Substitutions in a minibinder against a bacterial sigma factor

The target is a sigma factor from Pseudomonadota, possibly a single domain of it: MGSATDGQQQLHILYRDHHGWLQGWLRKRLGDREQAADVAQDTFLRLLVSGRFPGDKESRSYLAQIARNLVIDQWRRLRIERAYLESIAHLPDPTRRVVNSY

The starting binder is a 68-residue minibinder: MEEEELEERIRAIVKRVRKKFIRVVKMLKSSGSPNAEKKIRQLYSFLVFVLFFEILELAEEEEEEEEQ

Co-folded model of the target and the binder:
Amino acid sequence: MGSATDGQQQLHILYRDHHGWLQGWLRKRLGDREQAADVAQDTFLRLLVSGRFPGDKESRSYLAQIARNLVIDQWRRLRIERAYLESIAHLPDPTRRVVNSY
Amino acid sequence: MEEEELEERIRAIVKRVRKKFIRVVKMLKSSGSPNAEKKIRQLYSFLVFVLFFEILELAEEEEEEEEQ
């Protein structure tokens, strides 16, 4: 049986062994279950896309590093989205504007 | 727990997984990588596994909370 470099099998094993810990770690930092699940999934998807997997001894530190970078990126997107929503909070309903745009 | 709340949580899980599938497929196709099709198959298999895992975790949470 050859040494298969099967990224799919490695990814499933990493998820099974570490996703619970990662979600808990993220939930403590983000304070939101859905946001933690979202970032955790993106962390494992980053491995799939890159095709680069951590060794056994460094799995959690590697995952945490990816997750930390994703949290920073998500905070930037949420800040941009929040600023946008706040900028339009004082405007009339956009659907009424479309109806009245003669 | 109300059935409406459970249904909403399941829908949220499905929506999140579906969005990630679509997003990553687009990214893989646009990359021009010769491995894109293989990675798309791996993505499908992985996200089906994740979807199943999250729904089971939700069901287990409901069983633990229903001690009535």
């Amino acid at each position: 049986m050859g040494s298969a470099t099967d990224g799919q099998q490695q990814l499933h094993i990493l998820y099974r062994d570490h996703h619970g810990w990662l979600q808990g770690w993220l939930r403590k930092r983000l304070g939101d279950r859905e946001q933690a699940a979202d970032v955790a999934q993106d962390t494992f998807l980053r491995l799939l896309v890159s095709g680069r997997f951590p060794g056994d001894k460094e799995s959690r530190s590697y995952l945490a590093q990816i997750a930390r970078n994703l949290v920073i990126d998500q905070w930037r997107r949420l800040r941009i989205e929040r600023a946008y929503l706040e900028s339009i909070a004082h405007l009339p309903d956009p659907t009424r504007r479309v109806v009245n745009s003669y | 727990m109300e059935e409406e709340e459970l249904e909403e949580r399941i829908r949220a899980i499905v929506k999140r997984v579906r969005k990630k599938f679509i997003r990553v497929v687009k990214m893989l196709k646009s990359s021009g990588s010769p491995n894109a099709e293989k990675k798309i198959r791996q993505l499908y298999s992985f996200l089906v596994f994740v979807l199943f895992f999250e729904i089971l975790e939700l069901a287990e949470e409901e069983e633990e909370e229903e001690e009535q």

All structures and effects on binding described here come from computer prediction, not from laboratory measurement.

What does L28I+F49V do to the starting design, the first baseline? Binder L28 only grazes target V49, while binder F49 rests against target H12 and Y15.

Prediction: Predicted affinity is essentially unchanged, and the baseline stays. I28 grazes target L48, and V49 keeps H12 but loses Y15. The full aromatic ring appears dispensable at binder position 49.

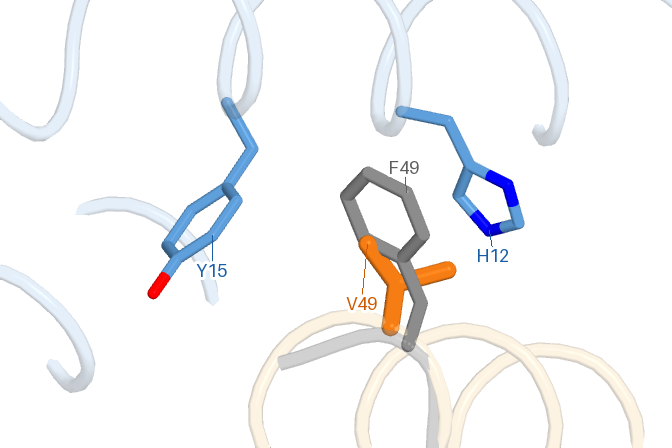
F49V beside target H12 and Y15, with the old side chain in gray, the new one in orange and target residues in blue. Throughout, dashed lines are the polar contacts of just the one model drawn; the text goes by what most predictions agree on, which may be fewer bonds.

How does R9I+F46L compare? Binder R9 sits near the like-charged target R33, and binder F46 nestles among target L11, H12, Y15, F44 and L45.

Prediction: This mutant underperforms badly in silico and is dropped. I9 has no steady contact, and L46 reaches only target L11 and L48. Removing a repulsion should do little harm, so the likelier cause is that leucine cannot fill the largely hydrophobic pocket that held the ring.

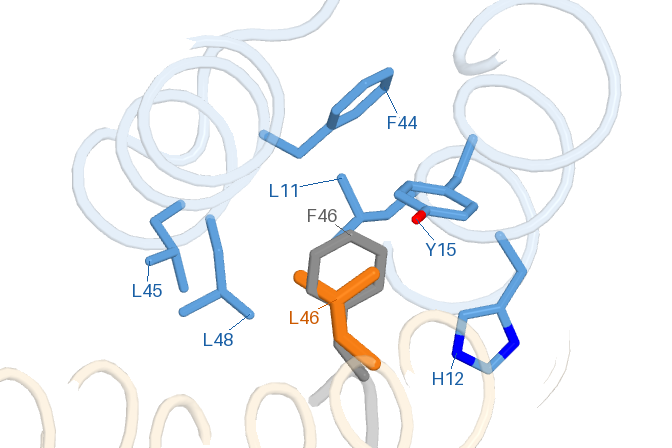
F46L with target L11, H12, Y15, F44, L45 and L48.

What happens with S45A+E57Q? Binder S45 hydrogen-bonds to target Q8, and binder E57 to target H19.

Prediction: Predicted affinity holds level, leaving the baseline in place. A45 only brushes target Q8 and H12, and Q57 brushes H19. Both hydrogen bonds are gone, which suggests that neither contributes much in the starting design.

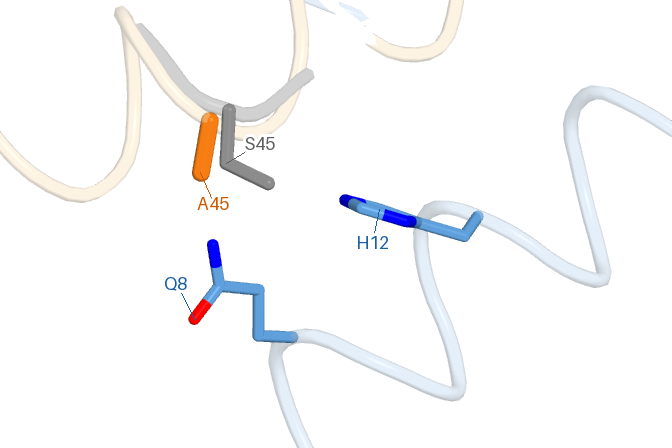
S45A near target Q8 and H12.

What about K38E+E57D? Binder K38 has no steady contact with the target, and binder E57 bonds to target H19.

Prediction: Predicted affinity increases, and this mutant becomes the baseline. E38 also stays clear of the target, while D57 keeps the H19 bond. Binder R16 gains packing with target A37, binder K20 with target D42, and binder K39 bonds to the backbone of target L48. The shorter acid may allow a closer fit, but the charge reversal could also contribute.

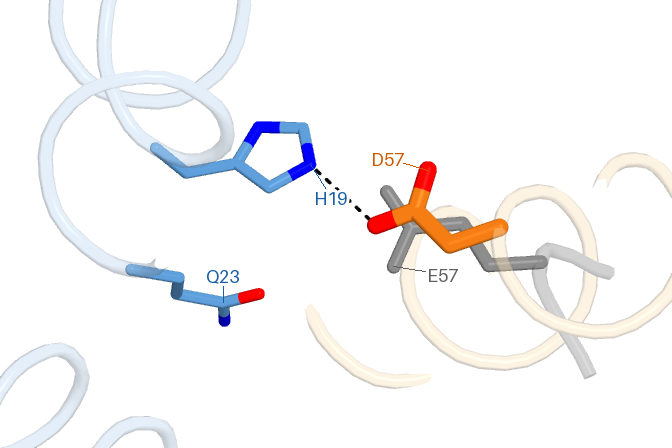
E57D with target H19 and Q23.

How does V17Y+D57E fare? Binder V17 lightly touches target Q41, and binder D57 holds the bond to target H19.

Prediction: Predicted affinity decreases sharply, so neither substitution is kept. Y17 packs and hydrogen-bonds with target Q41, but E57 merely grazes H19 and Q23, and binder Q42 loses its packing with target Q8. The bulky tyrosine may unsettle the fit, and the return to glutamate may add to the cost.

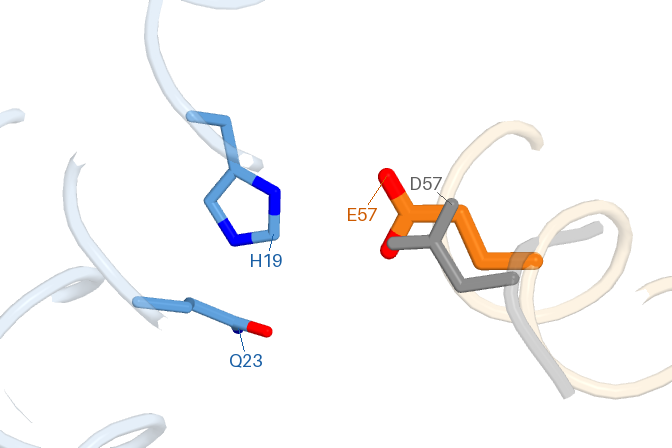
D57E with target H19 and Q23.

What is the effect of I10R+K20N? Binder I10 makes no steady target contact, whereas binder K20 forms salt bridges with target D38 and D42 and lies against L45.

Prediction: There is no clear change in silico, and the baseline stands. R10 remains out of contact. N20 hydrogen-bonds to target Q41 and still meets L45, while binder K19 takes over the bridge to D38, possibly offsetting the loss of K20.

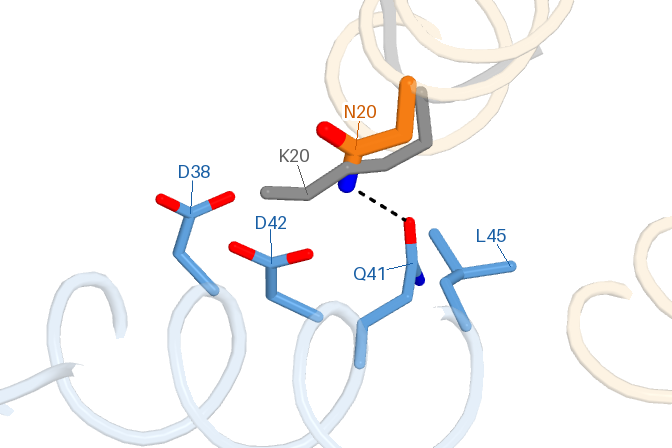
K20N among target D38, Q41, D42 and L45.

And if the pairing is K20N+F53I? Binder K20 again starts out bridging target D38 and D42, and binder F53 lies against target Y15, R16 and H19.

Prediction: The mutant outperforms the baseline in silico and replaces it. N20 and K19 behave as in the previous mutant. I53 keeps target Y15 and H19, and binder E54 trades its bond with target Q41 for one with Y15. Since K20N brought no gain alongside I10R, a better fit of the compact isoleucine is a plausible cause, though F53I is not tested alone.

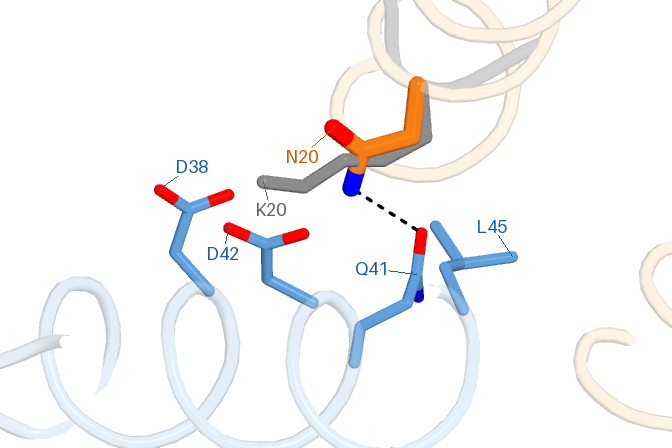
K20N and the target residues D38, Q41, D42 and L45.

What follows from R16S+K19R? Binder R16 forms a salt bridge with target E34 and stretches along A37, D38 and Q41, while binder K19 pairs with target D38.

Prediction: A large decrease in predicted affinity rules this mutant out. R19 preserves the D38 bridge, and S16 hydrogen-bonds to target D38 and Q41, but the E34 bridge and the arginine's packing vanish. A short, neutral side chain probably serves this acidic patch poorly.

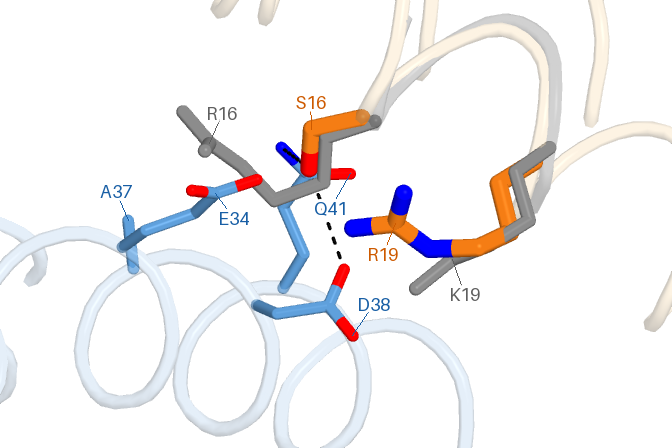
R16S and K19R facing target E34, A37, D38 and Q41.

What does Q42H do by itself? Binder Q42 packs against target Q8, with a backbone hydrogen bond between them.

Prediction: The mutant matches the baseline in silico and is not adopted. H42 contacts target Q8, L11 and L48, but that hydrogen bond disappears, as does the one from binder K39 to the backbone of target L48. The gains and losses may cancel.

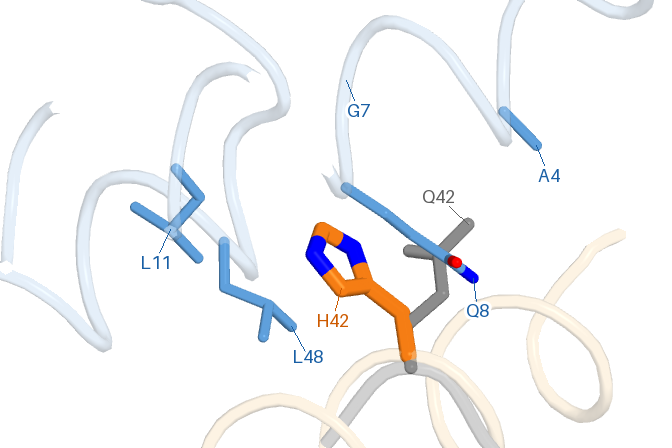
Q42H with target A4, G7, Q8, L11 and L48.

How does M27E+Q42M compare? Binder M27 leans on target V49, and binder Q42 on target Q8.

Prediction: Predicted affinity stays about the same, as does the baseline. E27 retains target V49 and adds a salt bridge to target R46, and M42 meets target G7, Q8 and L48. However, binder R23 now sits near that same positive R46, and binder F46 loses target L48, perhaps offsetting the additions.

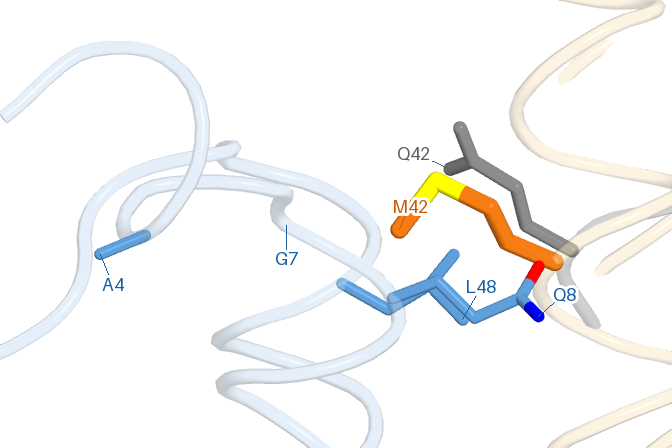
Q42M with target A4, G7, Q8 and L48.

What comes of L47I+V50I? Binder L47 just reaches target Q41 and L45, and binder V50 sits against target Y15.

Prediction: The mutant underperforms in silico and is set aside. I50 still meets Y15, but I47 has no steady target contact. Isoleucine branches closer to the backbone than leucine and may fit position 47 less well, although the added bulk at 50 could also matter.

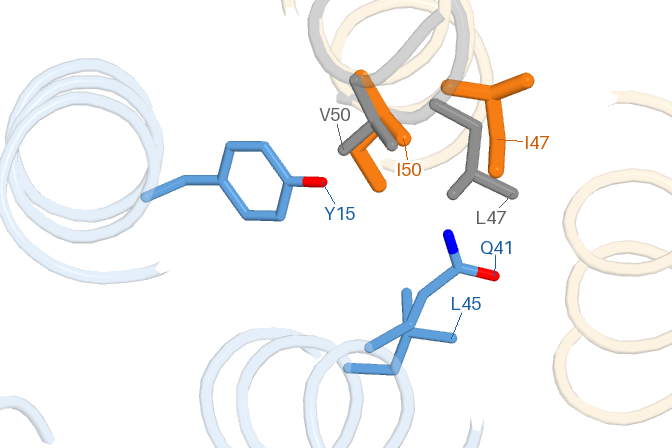
V50I and L47I with target Y15, Q41 and L45.

What about L47F+F49K? Binder L47 lightly contacts target Q41 and L45, and binder F49 covers target H12, Y15 and R16.

Prediction: Predicted affinity decreases steeply, and the baseline is retained. The complex cannot be modelled with confidence, so no new contacts can be assigned. Phenylalanine may crowd position 47, or lysine may be repelled by target R16, but both ideas are conjecture.

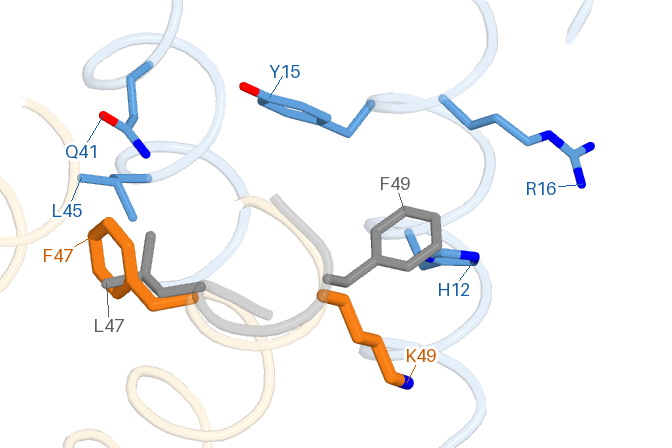
F49K and L47F with target H12, Y15, R16, Q41 and L45.

How does R23Q+L47I fare? Binder R23 makes a salt bridge with target D42, and binder L47 skims target Q41 and L45.

Prediction: It underperforms by a wide margin in silico and is discarded. Q23 hardly reaches D42, and I47 again loses touch with the target. A new bridge from binder E61 to target R33 does not compensate. The drop exceeds that of L47I+V50I, suggesting that the positive charge facing D42 matters.

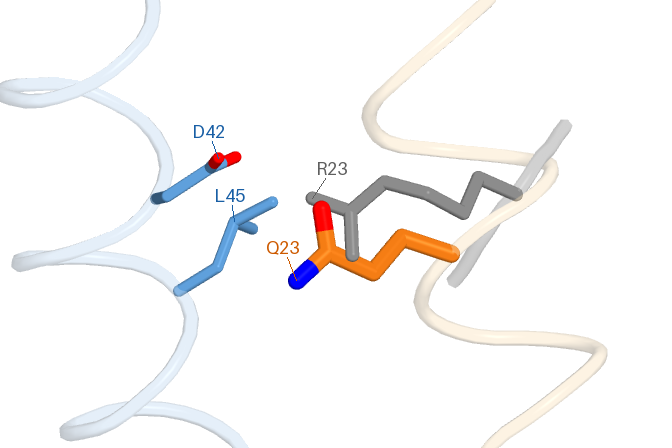
R23Q near target D42 and L45.

What happens with R16S+Q42S? Binder R16 spans target E34, A37, D38 and Q41, and binder Q42 adjoins target Q8.

Prediction: Predicted affinity decreases greatly, so the baseline is unchanged. S42 hydrogen-bonds to target Q8 and S16 to target D38 and Q41, but the E34 bridge is lost. Both mutants carrying R16S suffer heavily, which points to the missing arginine as the likely cause.

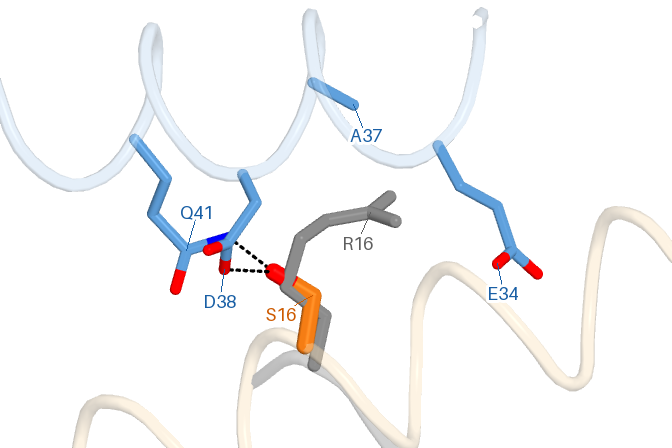
R16S with target E34, A37, D38 and Q41.

What does E54D do alone? Binder E54 hydrogen-bonds to target Y15 and Q23.

Prediction: Predicted affinity increases, and E54D joins the baseline. D54 keeps the bond to Y15 and gives up Q23. The gain belongs to this substitution, yet the contacts do not explain it. Aspartate, being shorter and less flexible, may simply hold the tyrosine at lower cost.

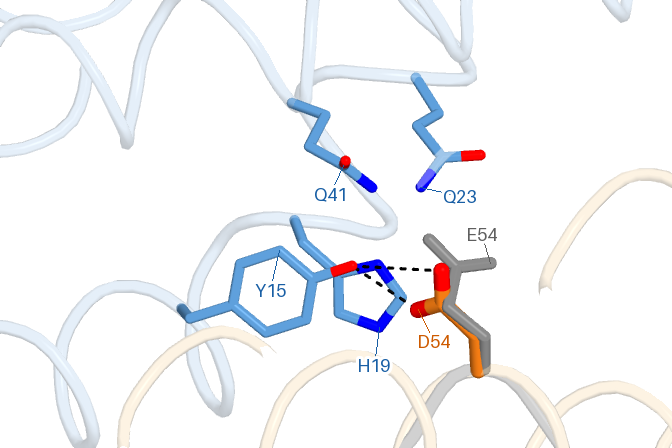
E54D with target Y15, H19, Q23 and Q41.

How does R16K+D57E compare? Binder R16 now bridges target E34 and D38 while packing along A37, D38 and Q41, and binder D57 bonds to target H19.

Prediction: The baseline outperforms this mutant in silico and stays. K16 keeps both bridges but loses the packing with D38, E57 keeps H19, and binder L47 slips off target L45. Charges are preserved, so the decrease probably reflects side-chain shape or length at one or both positions.

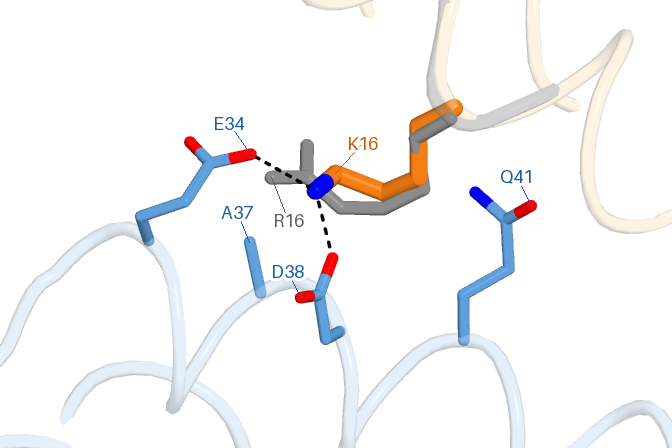
R16K with target E34, A37, D38 and Q41.

What is the effect of Q42M+S45N? In this baseline binder Q42 only skirts target A4, Q8 and L48, and binder S45 hydrogen-bonds to target Q8.

Prediction: Predicted affinity is little changed, and neither substitution is carried forward. M42 packs with target G7, Q8, L11 and L48 and has a backbone hydrogen bond with Q8, while N45 just brushes Q8 and H12. Binder K39 again loses its bond to target L48. Extra contact here seems to bring no net benefit.

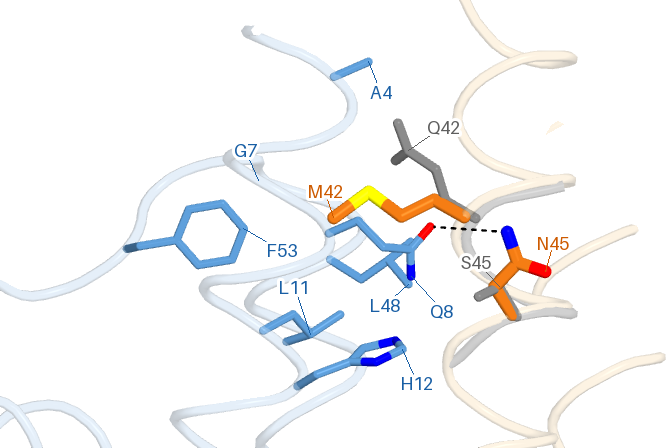
Q42M and S45N with target A4, G7, Q8, L11, H12, L48 and F53.

The best design overall carries K20N+K38E+F53I+E54D+E57D, has a confidently modelled interface and far outperforms the starting design in silico: MEEEELEERIRAIVKRVRKNFIRVVKMLKSSGSPNAEEKIRQLYSFLVFVLFIDILDLAEEEEEEEEQ

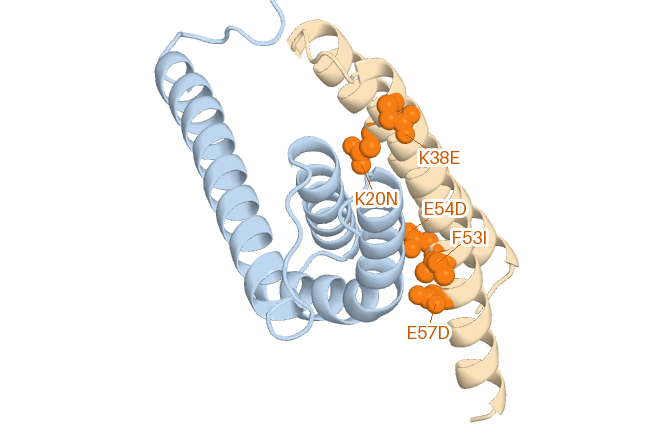
The whole final complex, with the target in pale blue, the binder in pale orange and side chains that differ from the start as orange spheres.

What does this target want from a binder? On the binder's second helix, the predictions favor a large aromatic side chain at 46, filling the pocket around target L11, Y15, F44 and L45, flanked by L43, L47 and V50. They favor a compact hydrophobic residue at 53 and short acids at 54 and 57, facing target Y15 and H19. On the first helix, they favor long, positive side chains, R16 and R23 together with K19, opposite target E34, D38 and D42, leaving position 20 free for an asparagine that bonds to target Q41.

Binder positions 42 and 45 appear more tolerant, and position 49 accepts valine. The predictions argue against shrinking F46, removing the charge at 16 or 23, replacing L47 with isoleucine or phenylalanine, returning to glutamate at 54 or 57, and placing tyrosine at 17 or lysine at 49. Except at position 54, these cautions rest on paired substitutions, so the responsibility of each is inferred.